Biochemist: The target is a metal ABC transporter ATPase from Burkholderiaceae: MGIGMQVVYLGFAGAAQLEAEAGAQLVRLARFGALLSNCHLAIEALGTRSGNPLYDVRLDLITAAHELRPIAHCTNANAEEAIRRAFDLAEKQLETTVVALFNSRADGRTS

The starting antibody Fv, numbered sequentially along each chain, is: VH: QVQLVQSGAEVKKPGASVKVSCKASGYTFTQYVMNWMRQAPGQGLEWMGYISPILDKLKYADKFQGRVTFTLDTSISTAYMELSRLRSDDTAVYYCARLNLINRYFDYWGQGTLVTVSS VL: DVVMTQSPLSLPVTLGQPASISCRSSQSLVDSKGNTWLHWYLQKPGQSPQLLIYKVSNRASGVPDRFSGSGSGTDFTLKISRVEAEDVGVYYCMQSRYGSRTFGQGTKLEIK

Predicted complex (target, then binder):
């Protein structure tokens, strides 16, 4: 049972290599599948820079409780790097969520 | 259907060890956290700790630190609890239970394993 | 650890009458987002515990509406509006606000 993903390209038609990278990165989130129902990936080609296009990647996580959790925008001249960075941040956020389940200490621990 | 099936009852002598298994089915084992509880005869529930395959983390309740070991065999979707240097007051029914990650309650419980420690 | 204290520990009730069980925690069970991590379980004779109420007042699936939960901060109450024979067993409150989960001592409900 896998996490669903929707990919949207803005300002260009997309590319097979970006689809492949997004799919490979999604596998990193499989261990968090009980926390997630879906995610949305938007890849936007920004205005021209000298010699290279610039890409902005936004990843939104949809929790199993159907709440939206946006990941910060990741911008890079290499769209694949921006995708990988977005999933790095998502993975860290999910790790923090799991840690928080058991990491709170009771106040006033005196013994 | 989510199901947690535990190993059978055990009779042990003081000083021995016991290893209780908990086989999970009906869900993706590596996406959830397994917890262990025990209940002495006629007494209440006591949390022993957890083991998580999600982050490869575990925690033992302070009372059991140094005597209990939790392990997983993800290839057969099974959790284990081993308690060493058994005493007569370790006589109890031991339960595994799955944590609901969203609402933080134990949603599915094993049937319990009676461990009797007697001379 | 957070101490969970239930009262009464023994609760004989006449069929059809209301019942009320109190649970008090040694520290607030409210987190920074406003969630209150207090749950109620019923252990029927010879069975594993089963969830009744989660996060103070939410009934688990299949739990009759004669069960209700209330409370805030450190003081919580489970009520049964009309006790039925199938309600016999031991009721536990449990907190999941802090890293070490802790249960109340249990309240044994019996029919008079």
């Amino acid at each position: 049972m896998g996490i669903g993903m929707q990919v949207v390209y803005l300002g260009f038609a997309g590319a097979a290599q970006l689809e492949a990278e997004a799919g490979a990165q999604l596998v990193r989130l499989a261990r968090f599948g009980a926390l997630l129902s879906n995610c949305h990936l938007a890849i936007e080609a920004l205005g021209t820079r000298s010699g290279n296009p610039l890409y902005d990647v936004r990843l939104d996580l949809i929790t199993a409780a159907h709440e939206l959790r946006p990941i910060a925008h990741c911008t890079n001249a290499n769209a694949e790097e921006a995708i990988r960075r977005a999933f790095d941040l998502a993975e860290k956020q999910l790790e923090t969520t799991v840690v928080a389940l058991f990491n709170s200490r009771a106040d006033g621990r005196t013994s | 259907q989510v199901q947690l099936v535990q190993s059978g009852a055990e009779v042990k002598k003081p000083g021995a060890s016991v290893k209780v298994s908990c086989k999970a089915s009906g869900y993706t084992f590596t996406q959830y956290v397994m917890n262990w509880m025990r209940q002495a005869p006629g007494q209440g529930l006591e949390w022993m700790g957890y083991i998580s395959p999600i982050l490869d983390k575990l925690k033992y309740a302070d009372k059991f630190q140094g005597r209990v070991t939790f392990t997983l065999d993800t290839s057969i979707s099974t959790a284990y609890m081993e308690l060493s240097r058994l005493r007569s007051d370790d006589t109890a029914v031991y339960y595994c239970a799955r944590l609901n990650l969203i609402n933080r309650y134990f949603d599915y419980w094993g049937q319990g394993t009676l461990v009797t420690v007697s001379s | 650890d957070v101490v969970m204290t239930q009262s009464p520990l023994s609760l004989p009730v006449t069929l059809g009458q209301p019942a009320s069980i109190s649970c008090r925690s040694s520290q607030s069970l409210v987190d920074s987002k406003g969630n209150t991590w207090l749950h109620w379980y019923l252990q029927k004779p010879g069975q594993s515990p089963q969830l009744l109420i989660y996060k103070v007042s939410n009934r688990a699936s299949g739990v009759p509406d004669r069960f209700s939960g209330s409370g805030s901060g450190t003081d919580f109450t489970l009520k049964i509006s009309r006790v039925e024979a199938e309600d016999v067993g031991v009721y536990y409150c449990m907190q999941s606000r802090y890293g070490s989960r802790t249960f109340g001592q249990g309240t044994k409900l019996e029919i008079k």

All structures and outcomes here are computed predictions, not measurements.

What do heavy Tyr32Pro in CDR-H1 and Tyr50Leu in CDR-H2 do?

Structural biologist: The mutant is far inferior to the start by the score. The tyrosines rest against target Ala34 and Phe102, respectively. No reliable pose emerges for the mutant, so its contacts are unknown.

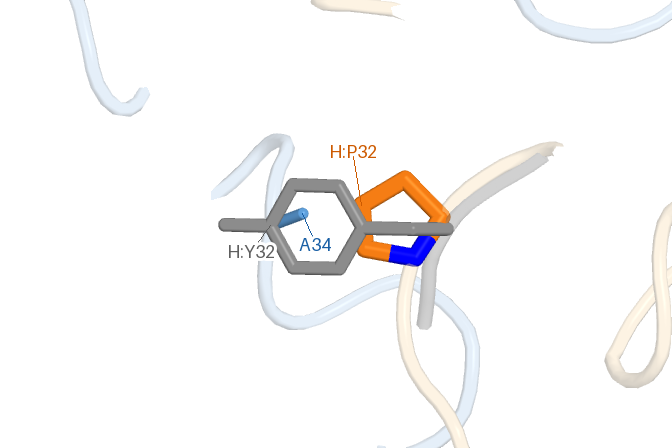
Heavy Tyr32Pro overlaid on the earlier pose near target Ala34, with the old side chain gray, the new orange and the target blue. In every panel, a dashed line is a polar contact in that particular model; some don't hold up in repeat predictions, and the text doesn't count them.

Biochemist: What about heavy Gln31Ser in CDR-H1 with Tyr50Trp?

Structural biologist: It greatly underperforms the start in silico. Heavy Gln31 hydrogen-bonds to the backbone of target Ala30 and touches Gly33. Serine may be too short for that, but the mutant's placement is uncertain.

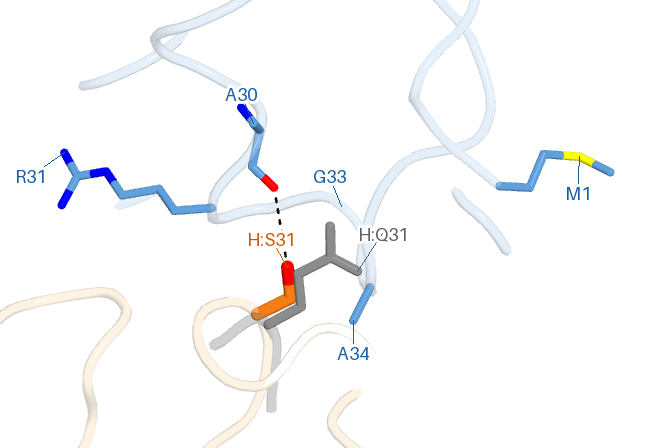
Heavy Gln31Ser near target Ala30, Arg31 and Gly33.

Biochemist: And heavy Asn35Asp in CDR-H1 with Ile54Arg in CDR-H2?

Structural biologist: They are predicted to destabilize the complex severely. Heavy Ile54 lies against target Arg31, Phe32 and Val98, while heavy Asn35 grazes target Phe102. Charges may suit these largely nonpolar surroundings poorly, though no dependable pose confirms it.

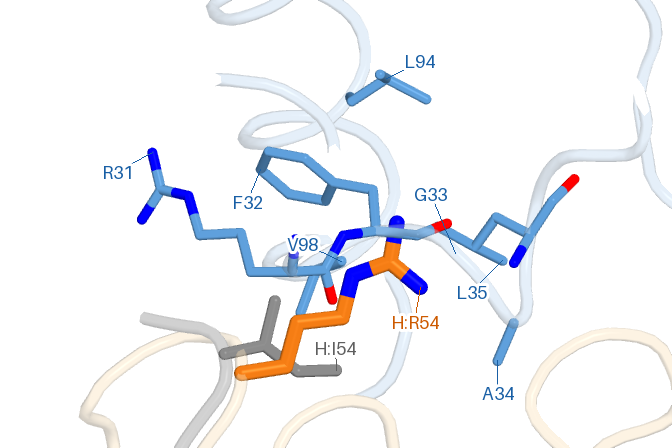
Heavy Ile54Arg overlaid near target Arg31, Phe32 and Val98.

Biochemist: How about heavy Ile54Gln with light Gln27Phe in CDR-L1 and Gly99Leu in CDR-L3?

Structural biologist: That mutant is far inferior by the score. In the start, light Gln27 hydrogen-bonds to target Asp107's backbone, and light Gly99 pairs backbones with target Ser104. Without a credible new pose, I cannot say which mutation matters.

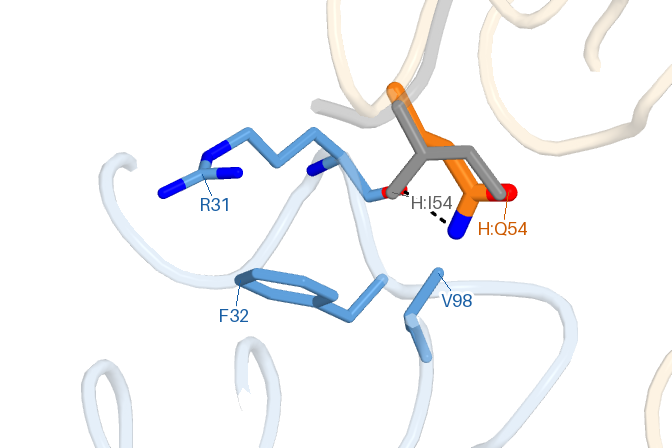
Heavy Ile54Gln beside target Arg31, Phe32 and Val98.

Biochemist: What happens with heavy Leu55Tyr in CDR-H2, plus Leu101Val and Arg104Phe in CDR-H3?

Structural biologist: In silico, they underperform badly. Originally, heavy Leu55 meets target Phe32, Glu95 and Val98, heavy Leu101 meets target Ala34 and Leu35, and heavy Arg104 meets target Leu101. Reshaping them together may spoil the fit, but the new arrangement is unresolved.

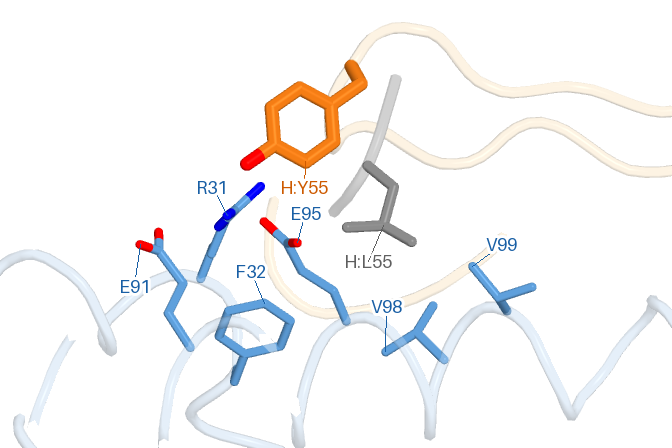
Heavy Leu55Tyr overlaid near target Phe32, Glu95 and Val98.

Biochemist: And heavy Lys57Phe in CDR-H2 with Leu101Phe?

Structural biologist: This pair is predicted to destabilize the complex greatly. Heavy Lys57 only brushes target Val99. A ring at heavy 101 could crowd target Ala34 and Leu35, although the pose is too doubtful to tell.

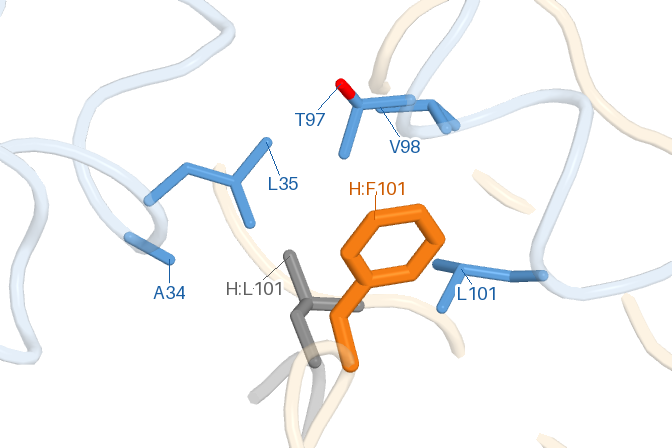
Heavy Leu101Phe overlaid near target Ala34 and Leu35.

Biochemist: What of heavy Ile102Tyr in CDR-H3 with light Gly99Ile?

Structural biologist: By the score, it is far inferior. Heavy Ile102 nestles against target Leu35 and Ala64. Both mutations add bulk, perhaps too much, and the mutant cannot be placed reliably.

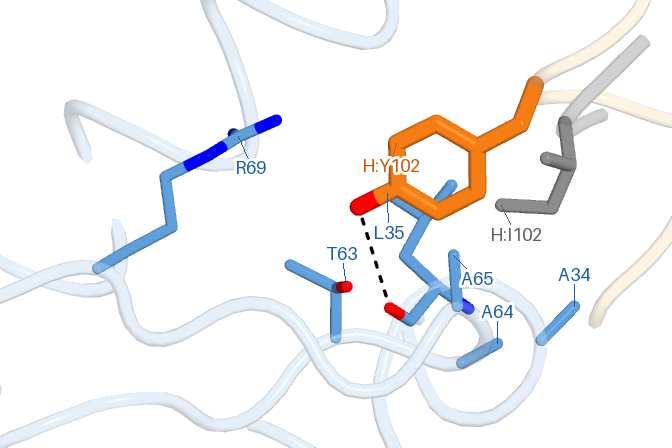
Heavy Ile102Tyr near target Leu35, Thr63 and Ala64.

Biochemist: How does heavy Gln31Met fare with Ile54Arg?

Structural biologist: The mutant underperforms by a wide margin in silico. Its contacts are unknown, but methionine cannot reproduce glutamine's hydrogen bond to target Ala30, and arginine might be repelled by target Arg31.

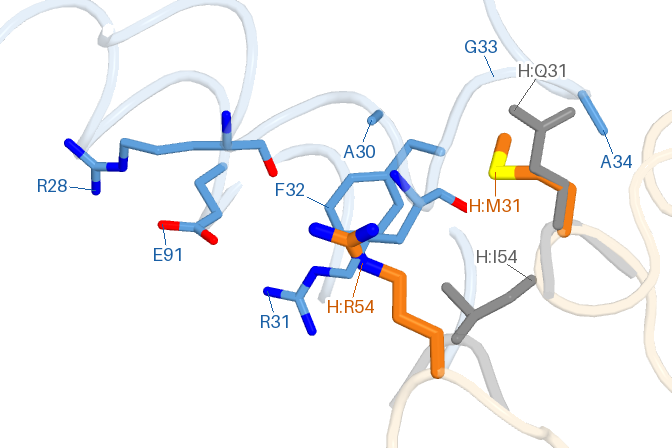
Heavy Ile54Arg and Gln31Met overlaid near target Ala30, Arg31 and Phe32.

Biochemist: And heavy Leu99Gly in CDR-H3 with light Arg101Phe in CDR-L3?

Structural biologist: They are predicted to destabilize the complex sharply. Both original residues touch target Phe102, and the arginine hydrogen-bonds to target Leu101's backbone. Glycine probably sacrifices packing and phenylalanine that bond, though no trustworthy pose shows it.

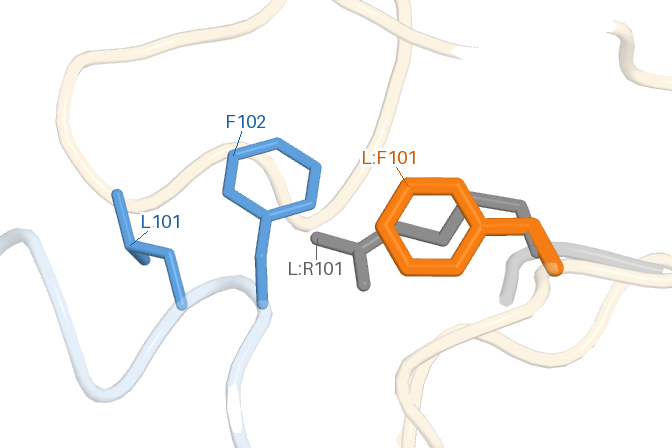
Light Arg101Phe overlaid near target Leu101 and Phe102.

Biochemist: What about heavy Gln31Met and Asn35Leu with light Tyr98Glu in CDR-L3?

Structural biologist: The combination is far inferior to the start by the score. Light Tyr98 lies along target Ser104, Arg105 and Ala106. Losing its ring or heavy Gln31's hydrogen bond could matter, but the mutant's geometry is uncertain.

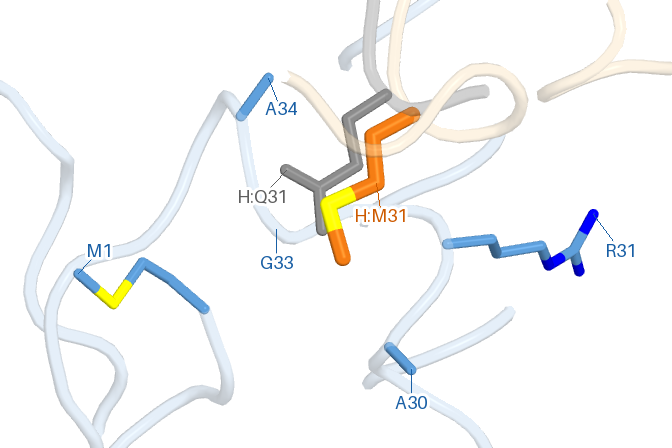
Heavy Gln31Met near target Ala30, Arg31 and Gly33.

Biochemist: And heavy Tyr50Trp, Ile54Val and Leu58Thr, all in CDR-H2?

Structural biologist: This mutant underperforms the start in silico. Tryptophan still meets target Phe102. Valine keeps the backbone hydrogen bond to target Arg31 but loses the packing against it, plausibly through being shorter. Heavy 58 has no steady contact either way, while heavy Leu55 trades target Phe32 and Glu95 for Val99.

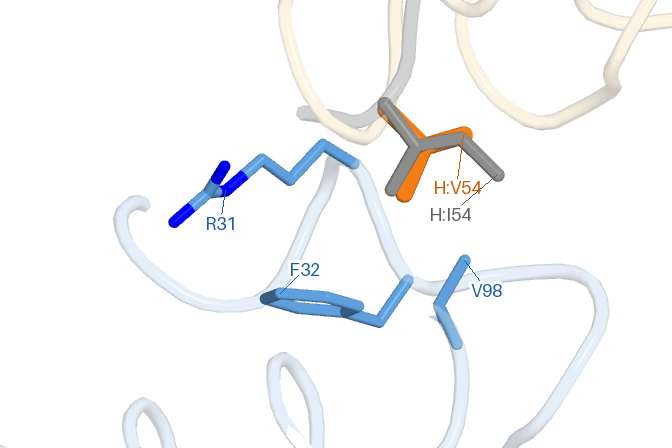
Heavy Ile54Val beside target Arg31, Phe32 and Val98.

Biochemist: What do heavy Tyr50Ile and Lys57Leu do?

Structural biologist: Together they outperform the start in silico and become the running best. Isoleucine retains contact with target Phe102, and leucine settles against target Val99 and Phe102, where lysine only skimmed Val99. Branched nonpolar side chains seem to suit this hydrophobic patch, though neither mutation is isolated.

Elsewhere, heavy Ser52 and Lys59 gain contact with target Phe102, and heavy Leu99 shifts from it to target Leu101. Heavy Leu55 loses target Phe32, and heavy Ile102 loses target Ala64.

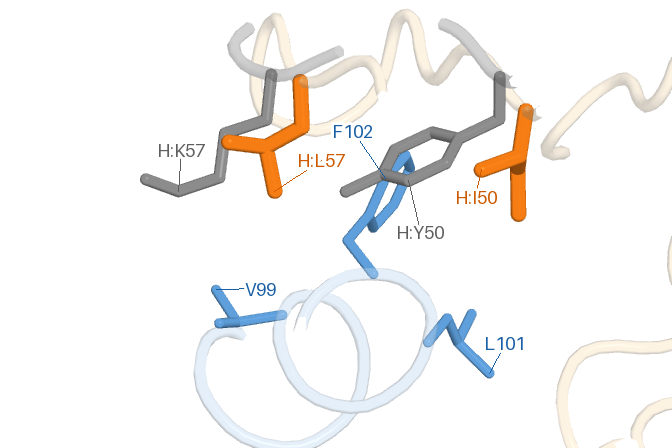
Heavy Lys57Leu and Tyr50Ile near target Val99, Leu101 and Phe102.

Biochemist: On that background, what about heavy Gln31Lys and Ile54Val?

Structural biologist: The mutant is far inferior to the running best by the score. Lysine may disturb the hydrogen bond to target Ala30, and valine may cover target Arg31 less well, but there is no firm pose to check.

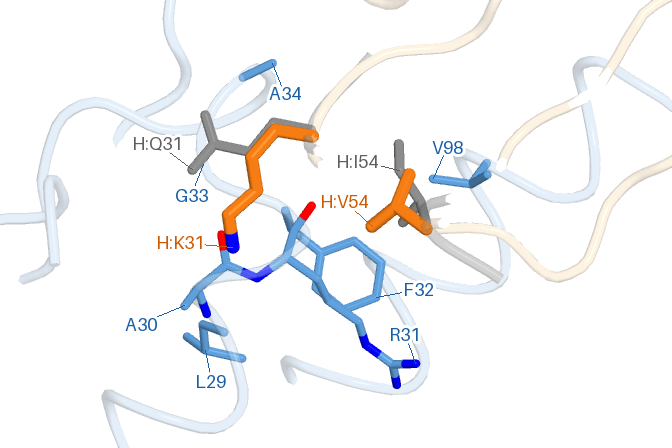
Heavy Gln31Lys and Ile54Val overlaid near target Ala30, Arg31 and Val98.

Biochemist: And heavy Leu55Gln and Ile102Leu with light Gly99Ala?

Structural biologist: They are predicted to stabilize the complex, and all three join the running best. Glutamine keeps leucine's contacts with target Glu95 and Val98 and adds a hydrogen bond to Glu95's backbone. Heavy Leu102 reaches beyond target Leu35 to Thr63, Ala64 and Ala65. Light Gly99 has only glancing contacts in the preceding design, whereas alanine meets target Phe102 and Asn103, and its backbone hydrogen-bonds to Ser104. These modest changes in shape may refine the fit, but their contributions cannot be separated.

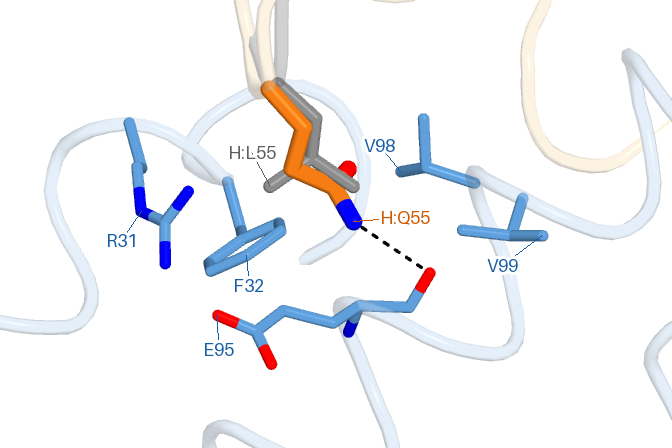
Heavy Leu55Gln near target Glu95, Val98 and Val99.

Biochemist: How about heavy Ile50Lys with light Lys33Glu in CDR-L1?

Structural biologist: In silico, it greatly underperforms the running best. Heavy Ile50 touches target Phe102, and light Lys33 lies against target Arg109. Glutamate might complement that arginine, while a charge beside Phe102 could be costly. With no reliable pose, the cause stays open.

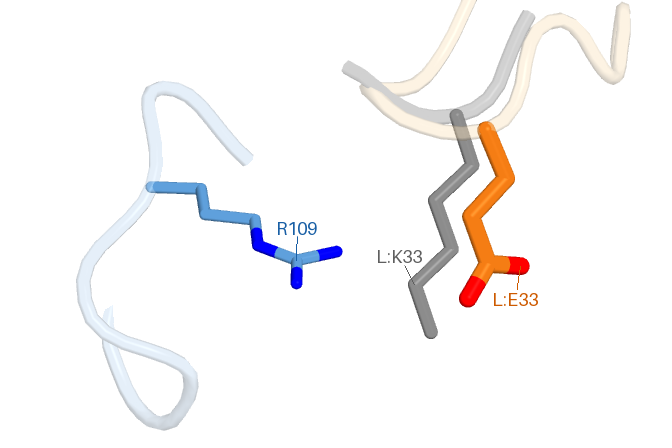
Light Lys33Glu overlaid near target Arg109.

Biochemist: Which design is best overall?

Structural biologist: The one carrying heavy Tyr50Ile, Leu55Gln, Lys57Leu and Ile102Leu with light Gly99Ala. It is far superior to the start by the score, and its interface is predicted with moderate confidence.

Its sequence is: VH: QVQLVQSGAEVKKPGASVKVSCKASGYTFTQYVMNWMRQAPGQGLEWMGIISPIQDLLKYADKFQGRVTFTLDTSISTAYMELSRLRSDDTAVYYCARLNLLNRYFDYWGQGTLVTVSS VL: DVVMTQSPLSLPVTLGQPASISCRSSQSLVDSKGNTWLHWYLQKPGQSPQLLIYKVSNRASGVPDRFSGSGSGTDFTLKISRVEAEDVGVYYCMQSRYASRTFGQGTKLEIK

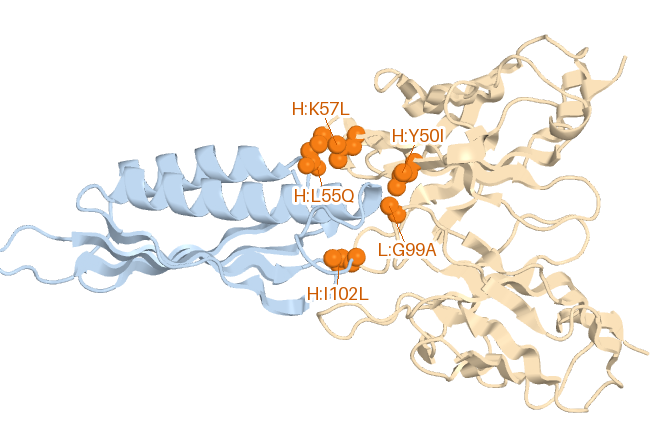
The whole final complex, with the target pale blue, the binder pale orange and side chains that differ from the start as orange spheres.

Biochemist: What does this target want from a binder?

Structural biologist: The predictions favor aliphatic side chains around target Val98, Val99 and Phe102, supplied by heavy Val33, Ile50, Ile54 and Leu57, with a small alanine at light 99. Leucines at heavy 101 and 102 cover the patch around target Leu35. Hydrogen-bonding side chains at heavy Gln31, heavy Gln55 and light Arg101 engage the target backbone at Ala30, Glu95 and Leu101, respectively.

They disfavor replacing heavy Gln31 or Ile54, a positive charge at heavy 50, aromatic rings at heavy 55, 101 or 102, and bulky residues at light 99. Every mutant combines mutations, so these preferences at single positions remain inferences.